# Reading a minibinder interface on a Tamlana TonB-dependent receptor

Let us begin with a phenylalanine. It sat on a strand of our target, a TonB-dependent receptor from Tamlana, and offered its aromatic ring to a helical minibinder of 69 residues.

Here is the target: MKHFLIALSFVFTGTLFAQNSNTISGELFDAELENTPLAFAEVLIKETGEKTLTNAEGSFKLNATQNTDYTLVFSFAGYDNKEVSIKTASKGNKTLKVMLHAKTISFEDLAMALAKAENKTTTPNN

And here is the starting binder: DPEKEMRIEIIILLLRISGRLLVFYIRLHHRLKKAGAPEEFVEAAQDMIEYYSESIEELAELLEEVEAQ

This is the structural model for those sequences.
Amino acid sequence: MKHFLIALSFVFTGTLFAQNSNTISGELFDAELENTPLAFAEVLIKETGEKTLTNAEGSFKLNATQNTDYTLVFSFAGYDNKEVSIKTASKGNKTLKVMLHAKTISFEDLAMALAKAENKTTTPNN
Amino acid sequence: DPEKEMRIEIIILLLRISGRLLVFYIRLHHRLKKAGAPEEFVEAAQDMIEYYSESIEELAELLEEVEAQ
Repeated sequence: MKHFLIALSFVFTGTLFAQNSNTISGELFDAELENTPLAFAEVLIKETGEKTLTNAEGSFKLNATQNTDYTLVFSFAGYDNKEVSIKTASKGNKTLKVMLHAKTISFEDLAMALAKAENKTTTPNN
Repeated sequence: DPEKEMRIEIIILLLRISGRLLVFYIRLHHRLKKAGAPEEFVEAAQDMIEYYSESIEELAELLEEVEAQ
């Protein structure tokens, strides 16, 4: 499956990089299917209120200040939110691998409910 | 440029919707295969995976074009 991170991640990360190149990056996956990325999920920096999106590969990248505490809130529709607290080092980059769990009422459950409703009308959609 | 920003917001919304649907069909495909569902349902789920993968690719290219204007 050929997918390009390019458009969204490329655009949002094309701004100024912070001095000293401290970077928080990571990947966001489905907890049940561990190789399935969560594309275009929201990553919120609680301390600043700034938001970014994961790309098609589930990847995100944030500029950060060294030796600073950050709280990241990961959100994806139909999944439980997750908070991750991190502290950037005096040097080097921080890389995260984050898993989100689908809520009890997942999009799959909703799709099954919608399919049940469609069976009462007539022709199924293609 | 307010029109440019609106177009960007719409494309991003479509990307978020497409990303969510892509994950939905990946999970459906996996469960159908595991349950031993008839091949036509497995193939239909795979077709939807390919559809939303391609849609994301096209929307991402469009976003790049709009942002370059």

Every structure here was predicted, and every gain or loss in binding came from a computer model's assessment, with nothing measured.

That phenylalanine was target F40. Against it lay binder L15 and R16 from helix 1, and I56 from helix 2. Further along helix 1, R20 and V23 met target loops bearing L38, F76 and A77, while R27 and R31 reached an acidic patch around target D30 and E32. Each design was made from the best one so far, which I will call the parent.

## 1. I56->F

Our first change, I56->F, was predicted to be deleterious. In the parent, this helix 2 isoleucine rested against target F40, but with phenylalanine the binder could not be placed reliably. Pairing aromatic rings sounds attractive, yet the larger side chain may not have fitted beside the binder residues already there. We kept the parent.

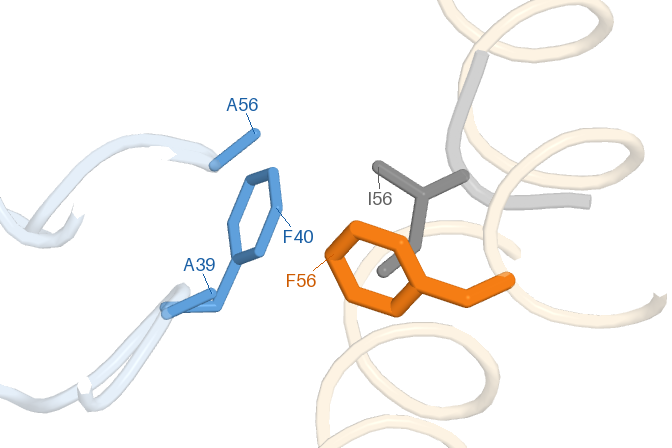
I56->F near target A39, F40 and A56, with the old side chain in gray, the new one in orange and target residues in blue. Each close-up shows one of several predicted models, with close polar atoms joined by dashes; the text counts only contacts that most of the models share.

## 2. R20->V

The design with R20->V outperformed the parent in silico and took its place. The helix 1 arginine had lain against target F76 and A77 and hydrogen-bonded to the A77 backbone. Valine gave up that bond but touched both residues, and the binder shifted. A compact hydrophobic group plausibly suited this nonpolar patch better than a long, charged one.

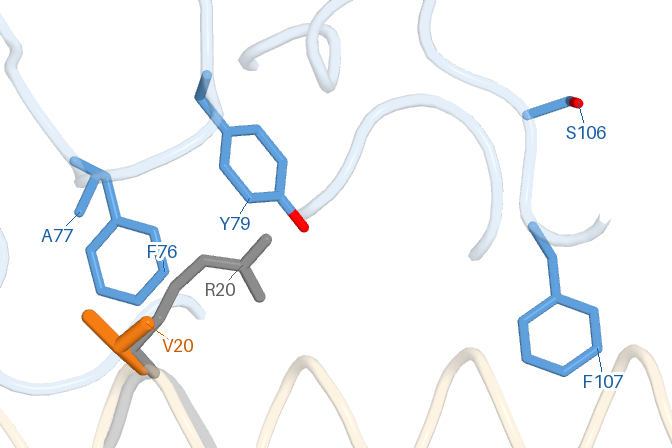
R20->V beside target F76, A77 and Y79.

## 3. L15->Y + V23->L

Together, L15->Y + V23->L scored far below the parent. On helix 1, L15 had touched target F40, and V23 had nestled among target L38, F76 and Y79. No trustworthy arrangement of the complex emerged afterward. Both changes added bulk, so crowding is a reasonable guess, though we cannot say which was responsible.

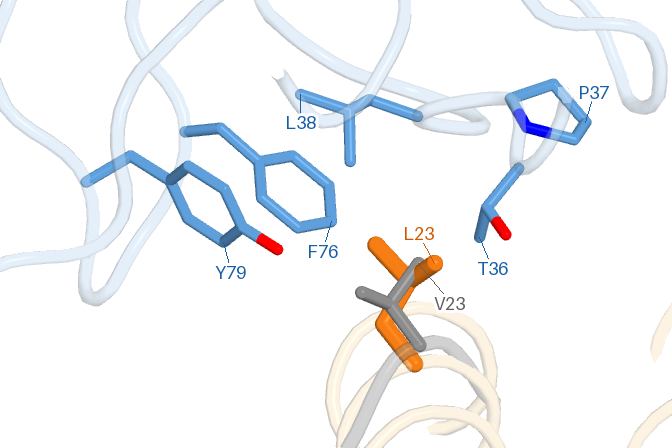
V23->L, with the variant overlaid on the parent's pose, among target T36, L38, F76 and Y79.

## 4. R27->Y

R27->Y was computed to be strongly unfavorable. The helix 1 arginine had formed salt bridges with target D30 and E32, whereas the tyrosine design had no dependable docking position. Tyrosine can donate a hydrogen bond, but it lacks the positive charge that these carboxylates probably called for.

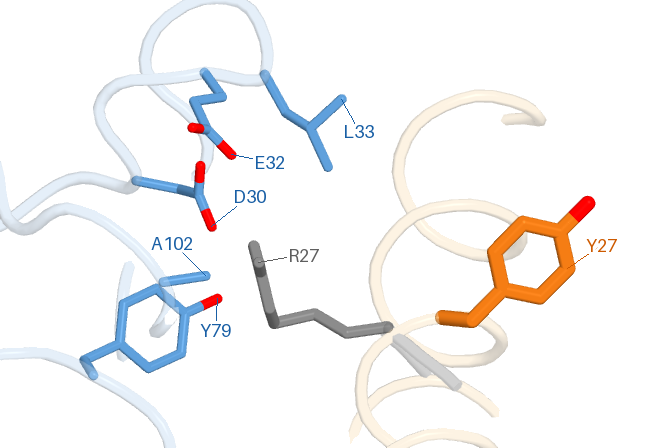
R27->Y with target D30, E32, L33 and A102.

## 5. F24->W

With F24->W, the design was predicted to bind worse. F24, on helix 1, had touched target F107 at the start but had no consistent partner in this parent. Tryptophan reached F107, the binder moved, and its R27 picked up target L33. Notice that added contacts brought no predicted benefit; accommodating the larger ring may have compromised the fit elsewhere.

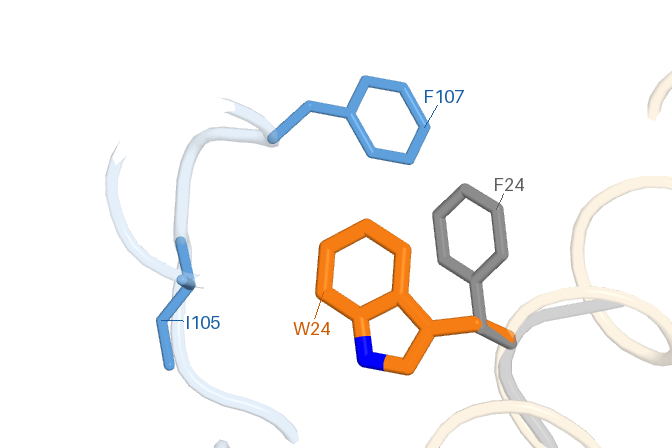
F24->W near target I105 and F107, with the parent overlaid on the new pose.

## 6. H30->N

The change H30->N was predicted to be neutral, so the parent stayed. Late in helix 1, asparagine leaned on target L33 just as histidine had, and a shift brought binder R27 against L33 too. Either polar side chain apparently sufficed for this contact.

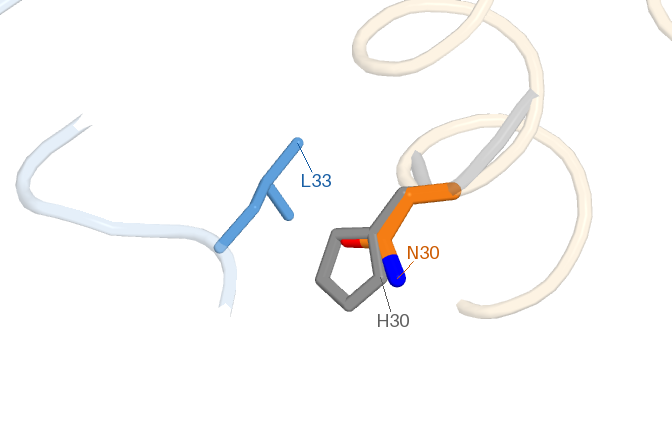
H30->N beside target L33, with the parent superimposed on the new pose.

## 7. L15->V

The L15->V design underperformed badly in silico. Leucine had reached from helix 1 to target F40; with valine, the binder's placement became uncertain. Valine is shorter and branches next to the backbone, so it may have fallen short of the ring or suited the helix less well at this spot.

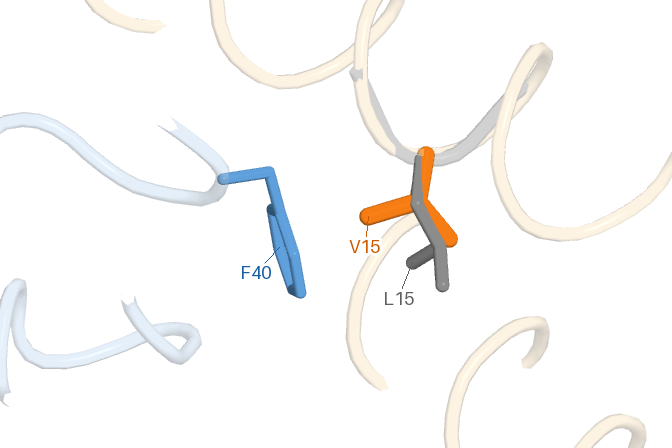
L15->V and target F40, with the variant placed on the parent's pose.

## 8. M48->G

M48->G was predicted to be beneficial, and this design became the parent. Neither methionine nor glycine at this helix 2 position made lasting contact with the target, although the binder settled differently. The contacts do not explain the gain, and since glycine usually destabilizes helices, I would draw no general rule from it.

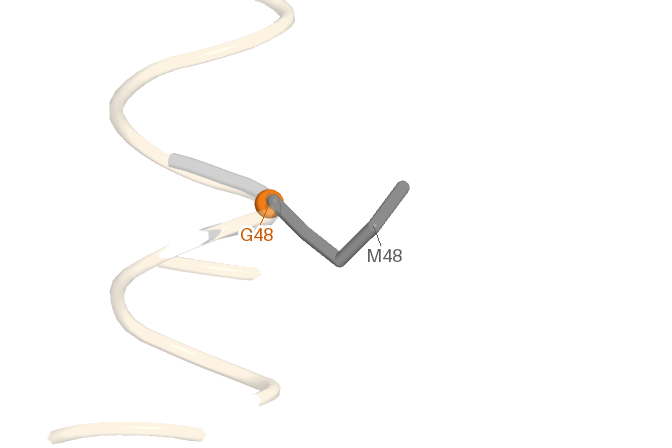
M48->G, with the parent overlaid on the new pose and no target residue near enough to draw.

## 9. L22->K + A60->L

The pair L22->K + A60->L scored above the parent, and both changes were carried forward. Position 22, on helix 1, had no regular target partner before or after. On helix 2, leucine at 60 reached target F40, which alanine had not, and the binder repositioned. Fuller coverage of the ring is an appealing explanation, but neither change was tested alone.

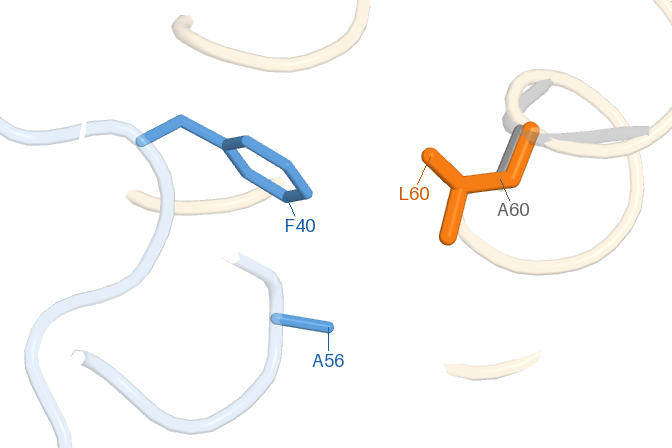
A60->L near target F40 and A56, with the parent superimposed on the new pose.

## 10. V20->A

V20->A was computed to be unfavorable. Valine had touched target F76 and A77, while alanine, in a shifted binder, kept only F76. Recall that valine had outscored arginine here. Shrinking further probably left too little nonpolar surface to cover the patch.

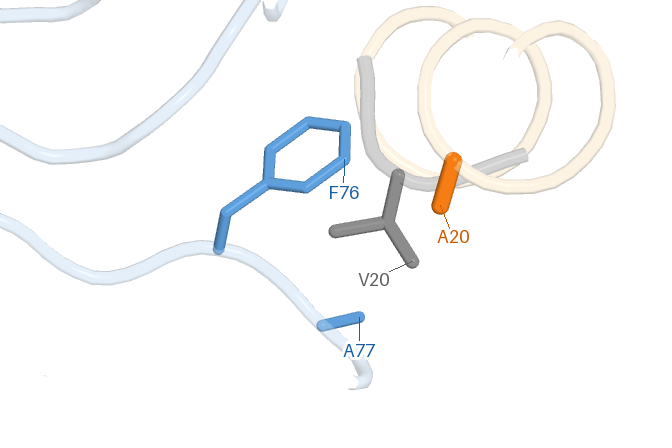
V20->A beside target F76 and A77.

## 11. R31->H + E40->K

Combining R31->H + E40->K gave a design that scored about level with the parent and was not kept. On helix 1, histidine traded arginine's salt bridge to target E32 for a hydrogen bond, and touched target F107 and E108. On helix 2, where E40 had lacked a stable partner, lysine formed a salt bridge with target E118, which binder P38 now also touched. Gains and losses may have cancelled.

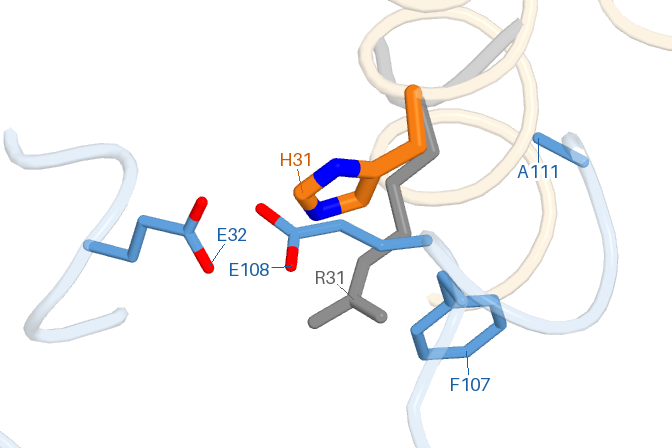
R31->H among target E32, F107 and E108, with the parent overlaid on the new pose.

## 12. R31->H

On its own, R31->H was predicted to be neutral, leaving the parent in place. The binder shifted, the salt bridge to target E32 disappeared, and histidine rested on target F107. That bridge therefore seemed replaceable, and the previous design's lysine appeared to have added little.

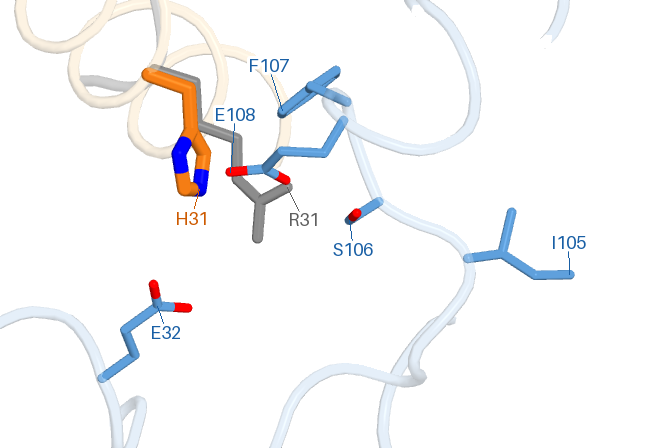
R31->H with target E32, I105, F107 and E108.

## 13. E64->G

With E64->G, predicted binding was essentially unchanged, and we kept the parent. Late in helix 2, neither residue engaged the target consistently. The binder moved and its R27 met target L33, again with no computed advantage.

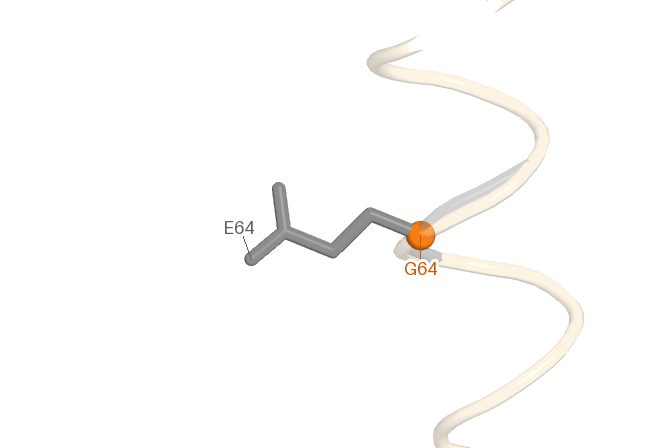
E64->G, with the parent laid over the new pose and no target residue within drawing range.

## 14. I56->P + L60->F

The I56->P + L60->F design was predicted to bind far worse. Both parent residues had touched target F40; proline still did, but phenylalanine did not. As the binder shifted, R16 lost target F40, V23 lost target T36, and R27 exchanged target A102 for L33. Proline may have distorted helix 2, or the new ring may have fitted poorly, and this design cannot separate the two.

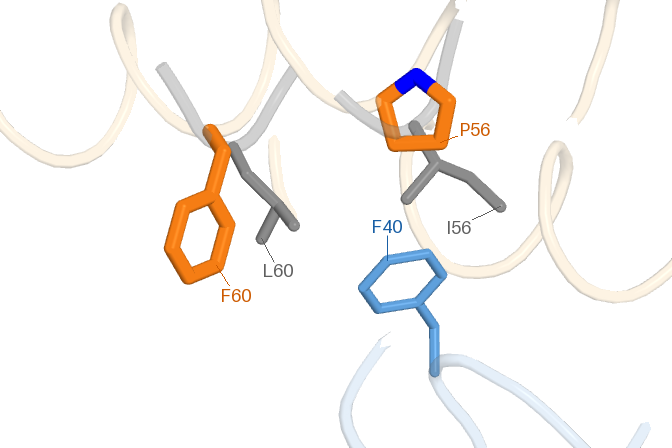
I56->P + L60->F around target F40, with the parent overlaid on the new pose.

## 15. L32->D + L60->Y

L32->D + L60->Y underperformed the parent by a wide margin in silico. Position 32, on helix 1, had no persistent target contact either way. Tyrosine touched target F40 as leucine had, and binder R27 gained target L33, so the contacts offer no clear cause. Tyrosine's bulk or hydroxyl, or an aspartate near an acidic region of the target, might have been costly.

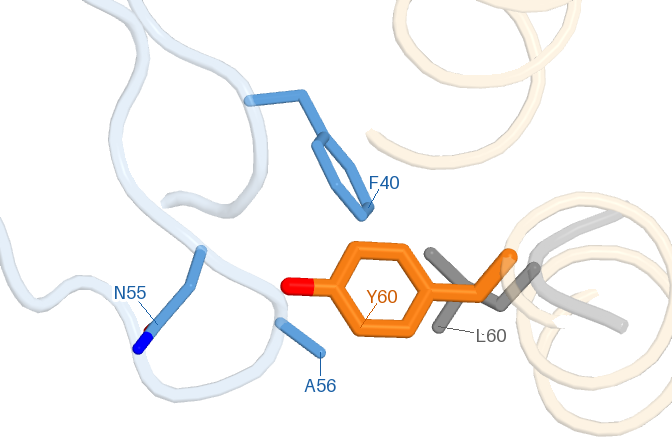
L60->Y beside target F40, N55 and A56.

## 16. L32->R

The change L32->R was computed to be neutral and was not retained. Like leucine, arginine found no lasting target partner, though the binder moved and its V23 lost target T36. Leucine thus seemed dispensable here. Because aspartate carries the opposite charge to arginine, however, we still cannot blame the previous result on tyrosine alone.

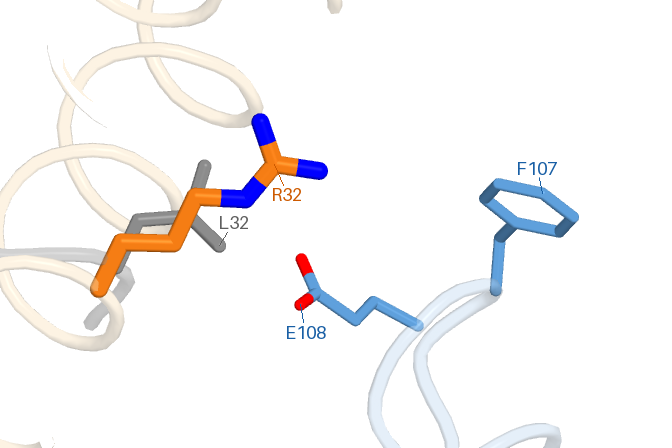
L32->R near target F107 and E108.

## 17. V20->Y + R27->K

The design carrying V20->Y + R27->K scored below the parent. Tyrosine kept valine's contacts with target F76 and A77. Lysine preserved the salt bridges to target D30 and E32 and lay against D30, but lost arginine's contact with target A102. Binder V23 also parted from target Y79. Either the bulky ring or the shorter cation could have loosened the local packing.

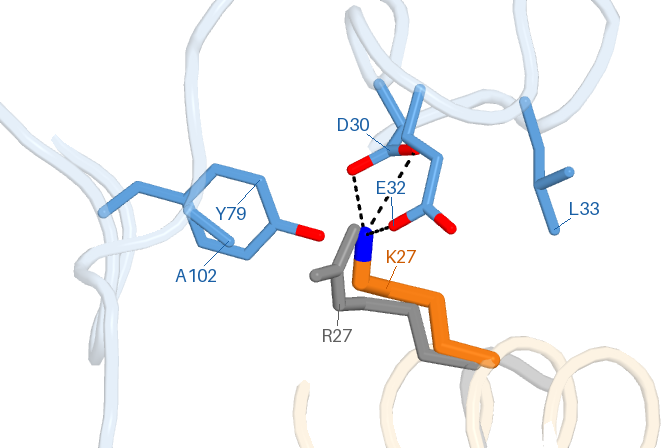
R27->K among target D30, E32, Y79 and A102.

## 18. I56->A

I56->A was predicted to be deleterious. Alanine still touched target F40 after the binder shifted, but a methyl group presumably covered less of the ring than isoleucine had. With phenylalanine also scoring lower here, the position seemed to prefer a medium-sized aliphatic side chain.

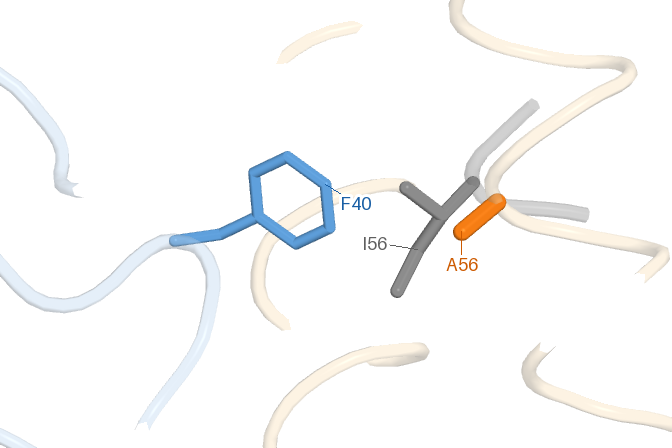
I56->A beside target F40.

## What the predictions favored

The best design overall was design 9, which carried R20->V + L22->K + M48->G + A60->L. It was predicted to bind far better than the start, with a confidently modelled interface.

Here is its sequence: DPEKEMRIEIIILLLRISGVLKVFYIRLHHRLKKAGAPEEFVEAAQDGIEYYSESIEELLELLEEVEAQ

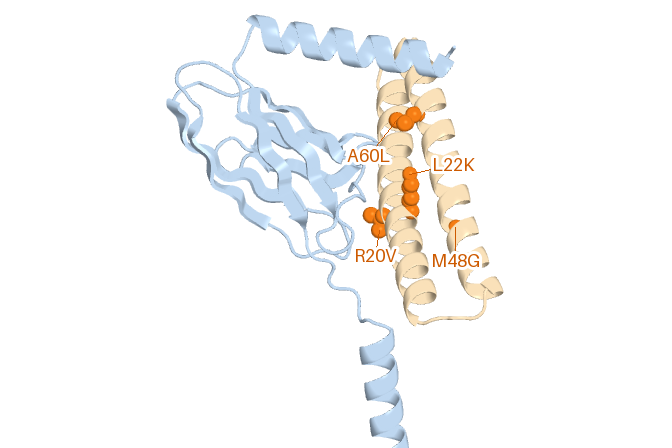
The whole final complex, with the target in pale blue, the binder in pale orange and side chains that differ from the start as orange spheres.

So what did this target want? Around target F40, the predictions favored medium-sized aliphatic side chains: binder L15, I56 and L60, alongside the untested R16. Valine at 15 and either alanine or phenylalanine at 56 scored lower. So did designs with tyrosine at 15, proline at 56 or an aromatic at 60, although that evidence, like the support for L60, came from paired changes.

At target F76 and A77, the predictions favored valine at binder position 20 over arginine or alanine. Nearby, binder V23 fitted among target T36, L38, F76 and Y79. At target D30 and E32, the preferred partner was binder R27: tyrosine was computed to be very costly, and lysine was tried only in a pair that scored lower. Binder positions 30, 31, 32 and 64 each tolerated a replacement.

Taken together, the predictions favored closely sized aliphatic side chains against the target's phenylalanines and an arginine at its acidic pair. They argued against trimming those hydrophobic residues, removing that charge, or adding large rings simply to make more contact.